# Recognizing an Acidic Strand Edge: An Antibody Fv Against a Cofactor Biosynthesis Protein

The target is the dinitrogenase iron-molybdenum cofactor biosynthesis protein from Lachnospiraceae; the sequence shown may be one domain of it.

Target sequence: MIIAVPYENKQVYQHFGKTETFKIYEASDGRIAAEEILSTNGHGHGELVGILKERRVSVVICGGIGTGAQNSLTQNGIQFFGGVIGEADKAVEDYLLNQLKYDSNVKCDHHHEEGHHEKGHAHSCTSH

The binder is an antibody Fv, with heavy chain HC and light chain LC. Residues are numbered sequentially along each chain.

Starting design: VH: QVQLQQSGAELVKPGASVKLSCKASGYDFTKYVIYWVKQRPGQGLEWIGEIGPKNGDTNFNEKFKSKATLTVDKSSSTAYMQLSSLTSEDSAVYYCTRALYMAYWGQGTLVTVSA VL: DIQMTQSPASLSVSVGETVTITCRASENIDNDLAWYQQKQGKSPQLLVYAAAFLADGVPSRFSGSGSGTQYSLKINSLQSEDFGSYYCQHSDGLPYTFGGGTKLEIK

Modelled complex:
């Protein structure tokens, strides 16, 4: 399987829609077979899921991720795990061990303050 | 530019051992598993096994587990495969190749086992 | 082990023809399938990965398709440089295994 992580300085980059790089992992039988840096080449936020689809990414491990990107990943059959913080390699290793800590309720690509804003968040939760 | 440069052809006697090398360049050697593949003359491809160059972890096709030993030297960016107790069945071209998807292949090393 | 059954074993065809090579896996491999071309005396070269995606520099006359246990490589309008051997390979778990190969000969 191919796992992608928004990536900067060995860390899970916290803004999926603004990432300039992904770290790509090929994994098989619970081990990492390859690690590769994939540049987004400055392409806009709406094109990122297309880039991941072209690379046959099946899993995304990320921090903040806007509703539009979440829907696009789901529509393209790409599973995602949001709210992840820390080193990218460790997050992937934890995922392969079924030990990844993630937030199933992630809604935006910025850190959540107390309470969800109850107004319509269609655009306020996108990373742009 | 990614390159996998393999050692030269080997002519060896039955019962001997041989050690093949695969020198990598143009990329971070520790980031990609090296695979080894066998091709007997006029025949198809067989996956022998793999080695992770960061920590030296290996996985083998069970058929080759007692035949092949895989090692790496990180300082020279070189992967090695030793073949032991050679027979005529071991006469083949041996390739090293790199993840992802085995996109990069060495030129192959011909091993000929002859009395 | 997942077994890969490739057919046909050989073909003799003319330039400009369209060919299809098939590969059957003994169990579902979730599109973790690659196709390789090997010209006489050369190393294999990756043509298709993940069942359907062309490797860099591969001409668009090549295409991969399939899912589950059945996969195909299609070559439209065969060129003289396309002769050689073709192999499928799964990567849906260890050990990786190859199909038996298809030798493509040009009349």
């Amino acid at each position: 399987m191919i796992i992608a992580v928004p990536y900067e300085n060995k860390q899970v980059y916290q803004h999926f829609g603004k990432t300039e790089t992904f770290k790509i992992y090929e994994a098989s039988d619970g081990r990492i077979a390859a690690e590769e840096i994939l540049s987004t080449n400055g392409h806009g936020h709406g094109e990122l899921v297309g880039i991941l689809k072209e690379r046959r990414v099946s899993v995304v491990i990320c921090g903040g991720i806007g509703t539009g990107a979440q829907n696009s990943l789901t529509q393209n059959g790409i599973q995602f795990f949001g709210g992840v913080i820390g080193e990218a390699d460790k997050a992937v290793e934890d995922y392969l061990l079924n030990q990844l800590k993630y937030d199933s309720n992630v809604k935006c690509d910025h850190h959540h303050e107390e309470g969800h804003h109850e107004k319509g968040h269609a655009h306020s939760c996108t990373s742009h | 530019q990614v390159q996998l440069q393999q050692s030269g052809a080997e002519l060896v006697k039955p019962g001997a051992s041989v050690k093949l090398s695969c020198k990598a360049s143009g990329y971070d050697f520790t980031k990609y598993v090296i695979y080894w593949v066998k091709q007997r003359p006029g025949q198809g491809l067989e996956w022998i096994g793999e080695i992770g160059p960061k920590n030296g972890d290996t996985n083998f096709n069970e058929k080759f587990k007692s035949k092949a030993t895989l090692t790496v030297d990180k300082s020279s960016s070189t992967a090695y495969m030793q073949l032991s107790s050679l027979t005529s069945e071991d006469s083949a071209v041996y390739y090293c190749t790199r993840a992802l998807y085995m996109a990069y292949w060495g030129q192959g090393t011909l091993v000929t086992v002859s009395a | 082990d997942i077994q890969m059954t490739q057919s046909p074993a050989s073909l003799s065809v003319s330039v400009g023809e369209t060919v299809t090579i098939t590969c059957r896996a003994s169990e579902n491999i979730d599109n973790d399938l690659a196709w390789y071309q090997q010209k006489q005396g050369k190393s294999p070269q990756l043509l298709v990965y993940a069942a359907a995606f062309l490797a860099d520099g591969v001409p668009s006359r090549f295409s991969g398709s399939g899912s589950g246990t059945q996969y195909s490589l299609k070559i439209n309008s065969l060129q003289s440089e396309d002769f050689g051997s073709y192999y499928c390979q799964h990567s849906d778990g260890l050990p990786y295994t190859f199909g038996g190969g298809t030798k493509l000969e040009i009349k």

## The site

The antibody sits mainly on the target's strands: Met1 and Ile2, Lys23 to Glu26, Ser28, and Arg31 to Glu36. Asp29 and Arg56 lie in loops, and Asp89 lies in a helix. The surface is mixed. Ile2, Ile24, Ala33 and Ala34 offer greasy patches, while Glu26, Glu35 and Glu36 bring negative charge and Arg31 and Arg56 bring positive charge.

In the starting design, HC does most of the work. Lys31 forms a salt bridge with target Glu35, although it also lies near the like-charged Lys23. Tyr32 rests against Ala34 and Glu36, Val33 pairs backbone to backbone with Ala33, and Glu50 forms a salt bridge with Arg31. Leu100 covers Glu26 and Ala34, and Tyr101 meets Ile2. On LC, Ala50 and Phe53 lie against Arg56, while Leu94 contacts Asp29.

Both the structures and the rankings described here come from computation; no binding has been measured. Each candidate is compared with the best design so far.

## HC Gly52 to Arg, with LC Tyr96 to Phe

This candidate places arginine at HC Gly52, in CDR-H2, and phenylalanine at LC Tyr96, in CDR-L3. Gly52 has no steady contact with the target. Tyr96 only grazes Glu26 and Ser28.

The pair ranks far higher than the starting design and becomes the best design so far. Arg52 now lies against target Ile32 and forms a salt bridge with Glu35. Nearby, HC Lys54 gains salt bridges with Glu35 and Asp89, and HC Ala99 settles on Ala33. Phe96 makes only slight contact with Arg31, and LC Ala50 loses its contact with Arg56. Added positive charge facing acidic residues probably helps, but the two substitutions are never separated, so the share owed to each is unknown.

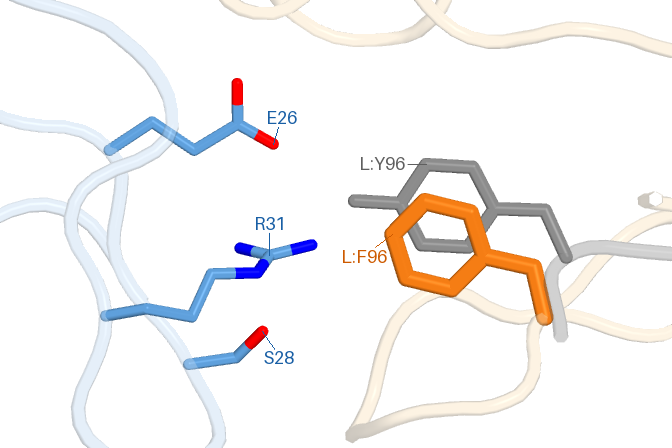
LC Tyr96 (gray) and the phenylalanine that replaces it (orange), with target residues Glu26, Ser28 and Arg31 in blue. Throughout, dashed lines are the polar contacts of just the one model drawn; some don't hold up in repeat predictions, and the text doesn't count them.

## HC Tyr32 to His, with HC Tyr101 to Gly

Here histidine replaces Tyr32 in CDR-H1, and glycine replaces Tyr101 in CDR-H3. Tyr32 packs against target Ala34 and Glu36 and also hydrogen-bonds to Glu36. Tyr101 covers Ile2.

The calculation strongly disfavors this candidate, and the best design so far is kept. The model does not settle on a reliable placement, so no new contacts can be read from it. Two aromatic contacts are given up together, one for a smaller ring and one for no side chain at all. That loss is a plausible cause, though the pair cannot show which substitution matters more.

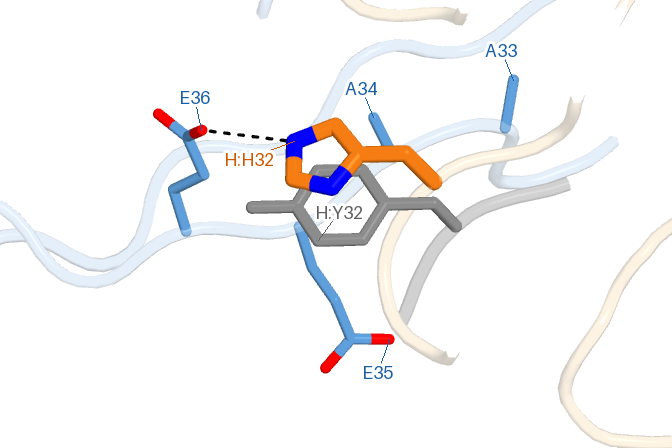
Histidine in place of HC Tyr32, near target residues Ala33, Ala34, Glu35 and Glu36.

## HC Tyr35 to Phe, with LC Leu94 to Pro

Phenylalanine takes the place of HC Tyr35, at the end of CDR-H1, where the tyrosine just reaches Arg31 and Ala33. In CDR-L3, proline takes the place of LC Leu94, which packs on Asp29 and Arg31 and whose backbone hydrogen-bonds to Asp29.

The result is a far poorer predicted binder, and it is set aside. Its pose is too uncertain to show what either new residue does. Proline is a rigid residue and may disturb the loop that holds the Asp29 contact, but this is only an inference, and the change at Tyr35 may contribute too.

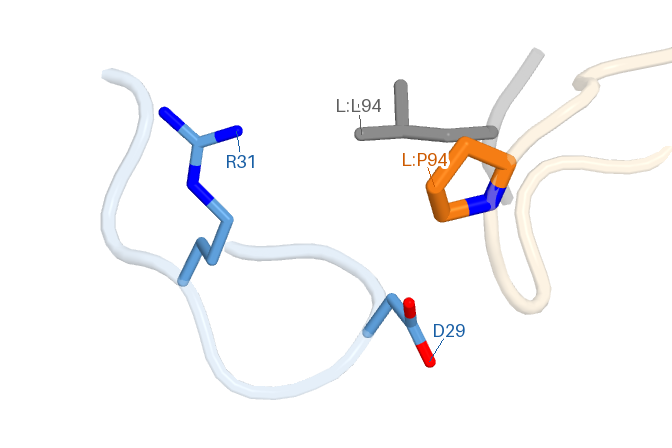
Proline in place of LC Leu94, beside target residues Asp29 and Arg31.

## HC Leu100 to Phe

This single substitution puts phenylalanine at Leu100, in CDR-H3. The leucine packs against target Glu26 and Ala34.

The candidate ranks higher and replaces the best design so far. Phe100 spreads over Ile2, Ile24, Glu26, Ala34 and Glu36, and its backbone gains a hydrogen bond to Glu26. The larger, flat aromatic side chain likely fills this partly greasy surface more fully than leucine does.

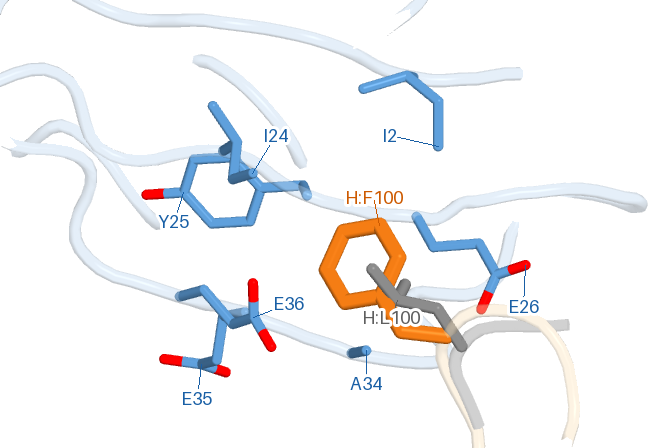
Phenylalanine in place of HC Leu100, among target residues Ile2, Ile24, Tyr25, Glu26, Ala34, Glu35 and Glu36.

## HC Ala99 to Leu, with HC Phe100 to Thr

Two neighbors in CDR-H3 change: leucine replaces Ala99, and threonine replaces Phe100. Ala99 sits on target Ala33. Phe100 makes the broad contact just described, from Ile2 across to Glu36.

Predicted binding is far worse, and Phe100 and Ala99 both stay. No dependable arrangement of the new loop emerges. Threonine is smaller and more polar than phenylalanine, so it probably cannot cover the same patch. The bulkier leucine beside it may also fit poorly, and the two effects cannot be told apart here.

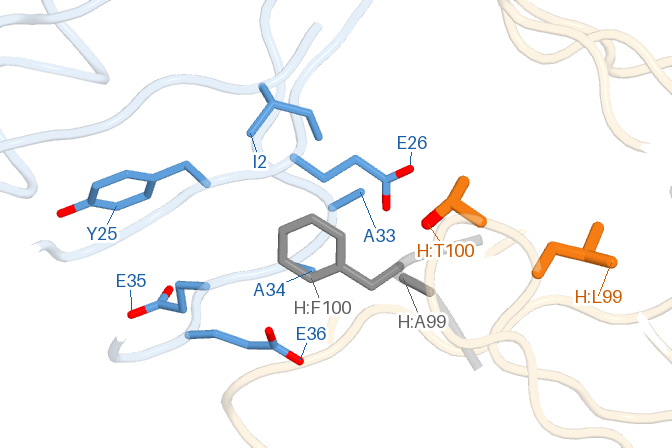
Leucine at HC Ala99 and threonine at HC Phe100, laid onto the earlier design's pose, with target residues Ile2, Tyr25, Glu26, Ala33, Ala34, Glu35 and Glu36.

## HC Tyr32 to Gly

Glycine replaces Tyr32 in CDR-H1, this time with nothing else altered. The tyrosine still packs on target Ala34 and Glu36 and hydrogen-bonds to Glu36.

Removing the side chain costs a great deal in the ranking, and the best design so far is unchanged. The predicted pose is no longer trustworthy. Because this is a lone substitution, the drop can be assigned to position 32. The likely reason is the loss of the aromatic side chain and everything it contacts.

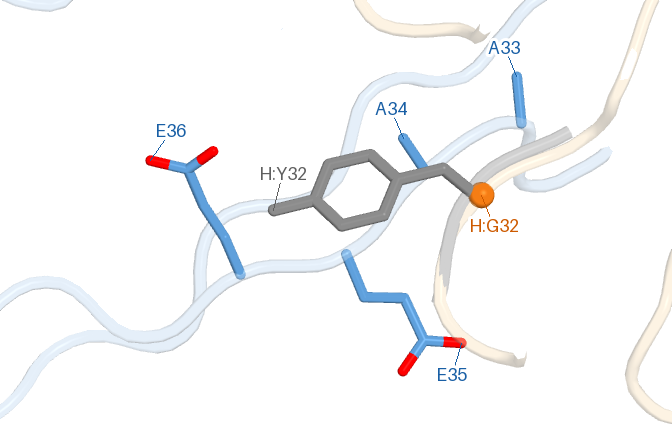
Glycine in place of HC Tyr32, facing target residues Ala33, Ala34, Glu35 and Glu36.

## HC Tyr32 to Asn, with HC Ala99 to Arg

Asparagine replaces Tyr32, and arginine replaces Ala99. The first removes the ring that lies on Ala34 and Glu36; the second puts a long, charged side chain where a small one rests on Ala33.

This candidate falls far below the best design so far and is not carried forward. Again the model gives no firm placement for the new residues. Asparagine is polar but short and lacks an aromatic ring, which probably leaves the Tyr32 contacts unreplaced. Whether Arg99 adds to the harm cannot be judged.

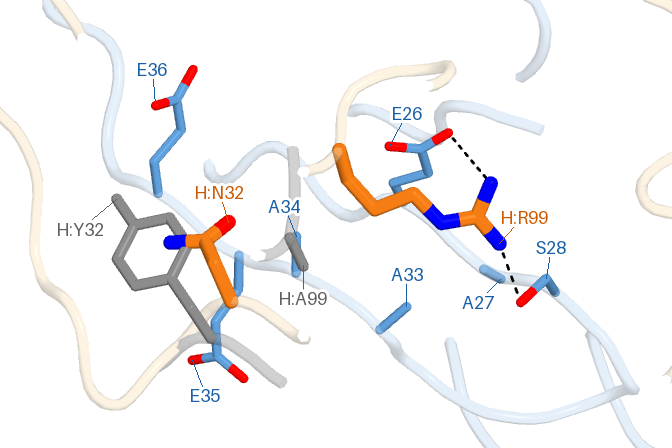
Asparagine at HC Tyr32 and arginine at HC Ala99, near target residues Glu26, Ala27, Ser28, Ala33, Ala34, Glu35 and Glu36.

## LC Gly93 to Val

On the light chain, valine replaces Gly93 in CDR-L3. The glycine comes close to target Ser28 and Asp29 but makes little of either.

The calculation favors valine, and this candidate becomes the best design so far. Val93 now packs against Asp29. A modest side chain probably fills space that glycine leaves open.

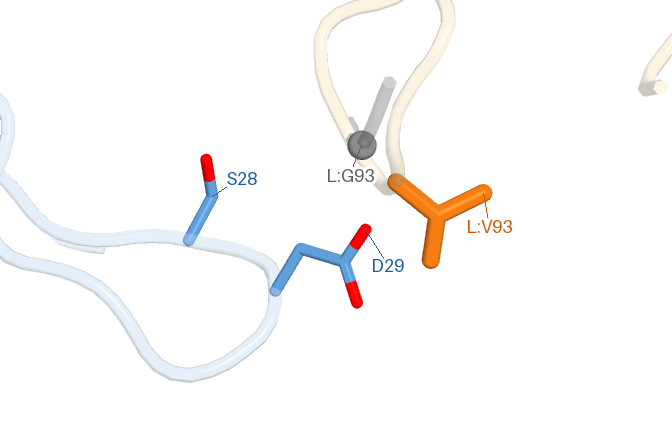
Valine in place of LC Gly93, beside target residues Ser28 and Asp29.

## LC Phe53 to Tyr, with LC Asp92 to Ser

Tyrosine replaces Phe53 in CDR-L2, and serine replaces Asp92 in CDR-L3. Phe53 packs on target Arg56, while Asp92 touches Ser28 and Asp29 only lightly.

The ranking hardly moves, so the existing design is retained. Tyr53 still lies on Arg56, and Ser92 remains a light neighbor of Ser28 and Asp29. Keeping an aromatic ring over Arg56 may explain the even result, although small opposing effects from the two substitutions could also cancel.

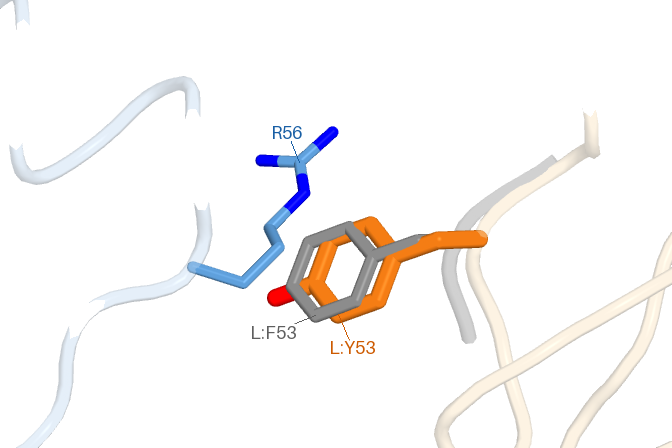
Tyrosine in place of LC Phe53, next to target residue Arg56.

## HC Phe100 to Asp

Aspartate replaces Phe100 in CDR-H3, exchanging the broad aromatic contact over Ile2, Ile24, Glu26, Ala34 and Glu36 for a short, negatively charged side chain.

The change makes a far poorer predicted binder, and phenylalanine stays. The backbone hydrogen bond to Glu26 survives, but the aspartate now sits close to that same glutamate. Elsewhere on HC, Lys31 loses its salt bridge with Glu35, Tyr32 its packing on Glu36, and Arg52 its packing on Ile32. Lost greasy contact and repulsion between like charges both probably contribute.

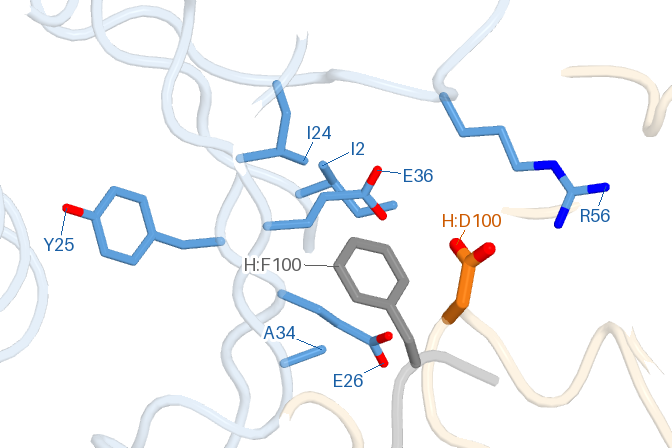
Aspartate in place of HC Phe100, with target residues Ile2, Ile24, Tyr25, Glu26, Ala34, Glu36 and Arg56.

## HC Tyr32 to Gln

Glutamine replaces Tyr32, offering a longer polar side chain than asparagine where the tyrosine packs on Ala34 and Glu36 and hydrogen-bonds to Glu36.

It ranks lower, though the drop is less severe than with glycine, and Tyr32 is kept. Gln32 only skims Ala33, Ala34, Glu35 and Glu36. HC Phe100 picks up Tyr25, while HC Arg52 lets go of Ile32. Polarity and length alone seem a weak substitute for the aromatic ring.

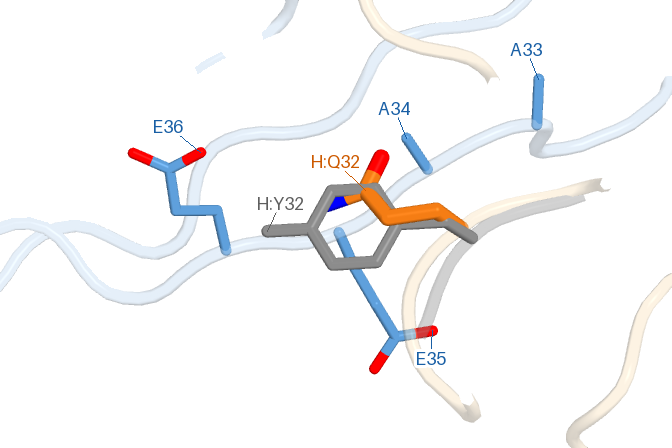
Glutamine in place of HC Tyr32, above target residues Ala33, Ala34, Glu35 and Glu36.

## LC Val93 to Leu

Leucine replaces Val93 in CDR-L3, lengthening the greasy side chain that packs on target Asp29.

The two are ranked about equally, and valine remains in the best design so far. Leu93 packs on Asp29 much as valine does, so the extra bulk appears to bring no further useful contact.

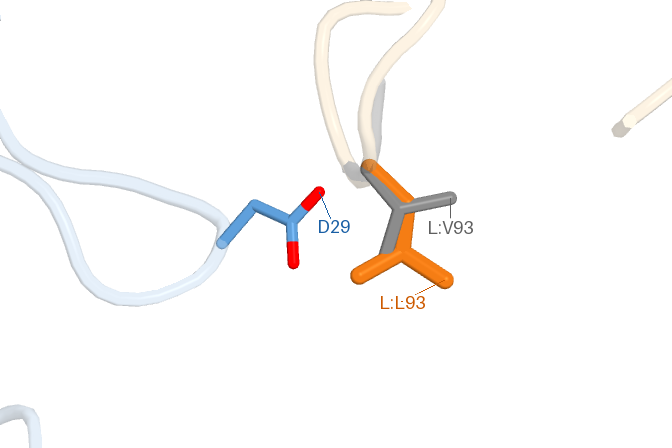
Leucine in place of LC Val93, beside target residue Asp29.

## HC Tyr32 to Arg

Arginine replaces Tyr32, setting a positive charge near the acidic Glu36 that the tyrosine both packs on and hydrogen-bonds to.

Despite the apparent match of charges, this candidate ranks far lower and is dropped. Arg32 does form a salt bridge with Glu36, and HC Phe100 gains contacts with Tyr25 and Glu35, but the backbone of Phe100 loses its hydrogen bond to Glu26. The new salt bridge probably does not repay the loss of tyrosine's aromatic packing.

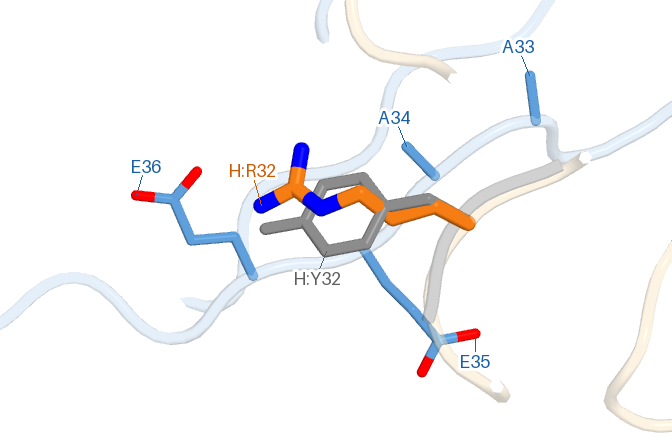
Arginine in place of HC Tyr32, near target residues Ala33, Ala34, Glu35 and Glu36.

## HC Glu50 to Asp

Aspartate replaces Glu50 in CDR-H2, keeping the negative charge on a shorter side chain. Glu50 forms a salt bridge with target Arg31.

The outcome is about level, and glutamate stays. Asp50 keeps the salt bridge. Around it, HC Phe100 gains Tyr25 but loses its backbone hydrogen bond to Glu26, and LC Phe96 comes to rest on Ser28. Preserving the charge is the likeliest reason for so little change.

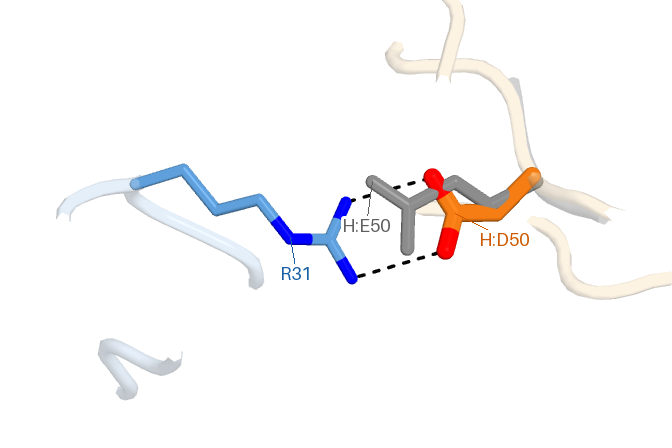
Aspartate in place of HC Glu50, facing target residue Arg31.

## The best design overall

The best design carries four substitutions: HC Gly52 to Arg, HC Leu100 to Phe, LC Gly93 to Val and LC Tyr96 to Phe. It ranks far above the starting design, and its interface is predicted with confidence.

Final design: VH: QVQLQQSGAELVKPGASVKLSCKASGYDFTKYVIYWVKQRPGQGLEWIGEIRPKNGDTNFNEKFKSKATLTVDKSSSTAYMQLSSLTSEDSAVYYCTRAFYMAYWGQGTLVTVSA VL: DIQMTQSPASLSVSVGETVTITCRASENIDNDLAWYQQKQGKSPQLLVYAAAFLADGVPSRFSGSGSGTQYSLKINSLQSEDFGSYYCQHSDVLPFTFGGGTKLEIK

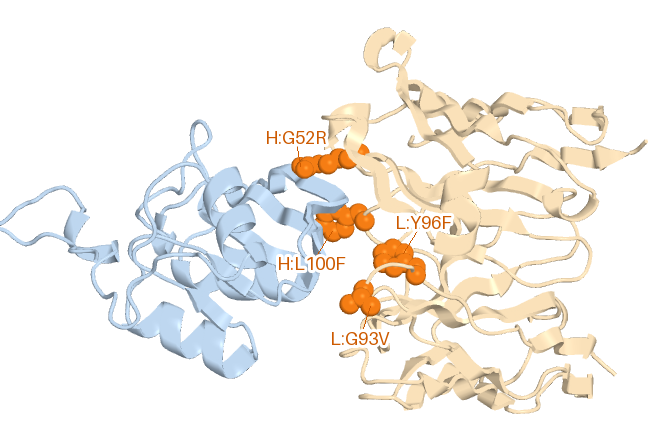
The whole final complex, with the target in pale blue, the antibody in pale orange and the side chains that differ from the start as orange spheres.

## What this target wants from a binder

The predictions favor a heavy chain that combines aromatic cover with well-placed charge. HC position 32 needs tyrosine: glycine, glutamine and arginine all fail alone, and histidine and asparagine fail in company. Neither polarity nor positive charge replaces the ring over Ala34 and Glu36.

HC position 100 favors a large, greasy side chain, with phenylalanine ahead of leucine. Aspartate is to be avoided beside Glu26, and threonine also looks unsuitable, though it was tried only with a change at Ala99. Keeping Ala99 small seems prudent, but is not proven separately.

Charge pays where it meets its opposite without displacing a key contact. An acidic residue at HC position 50 suits Arg31, whether glutamate or aspartate. Arginine at HC position 52, facing Glu35, is promising, though its benefit is not separated from that of LC Phe96.

The light chain plays a supporting part. Position 93 favors a modest greasy side chain over glycine, with no gain from going beyond valine. An aromatic residue at position 53 suits Arg56. Leucine at position 94 is best left in place, since proline appears only in a poorly ranked pair.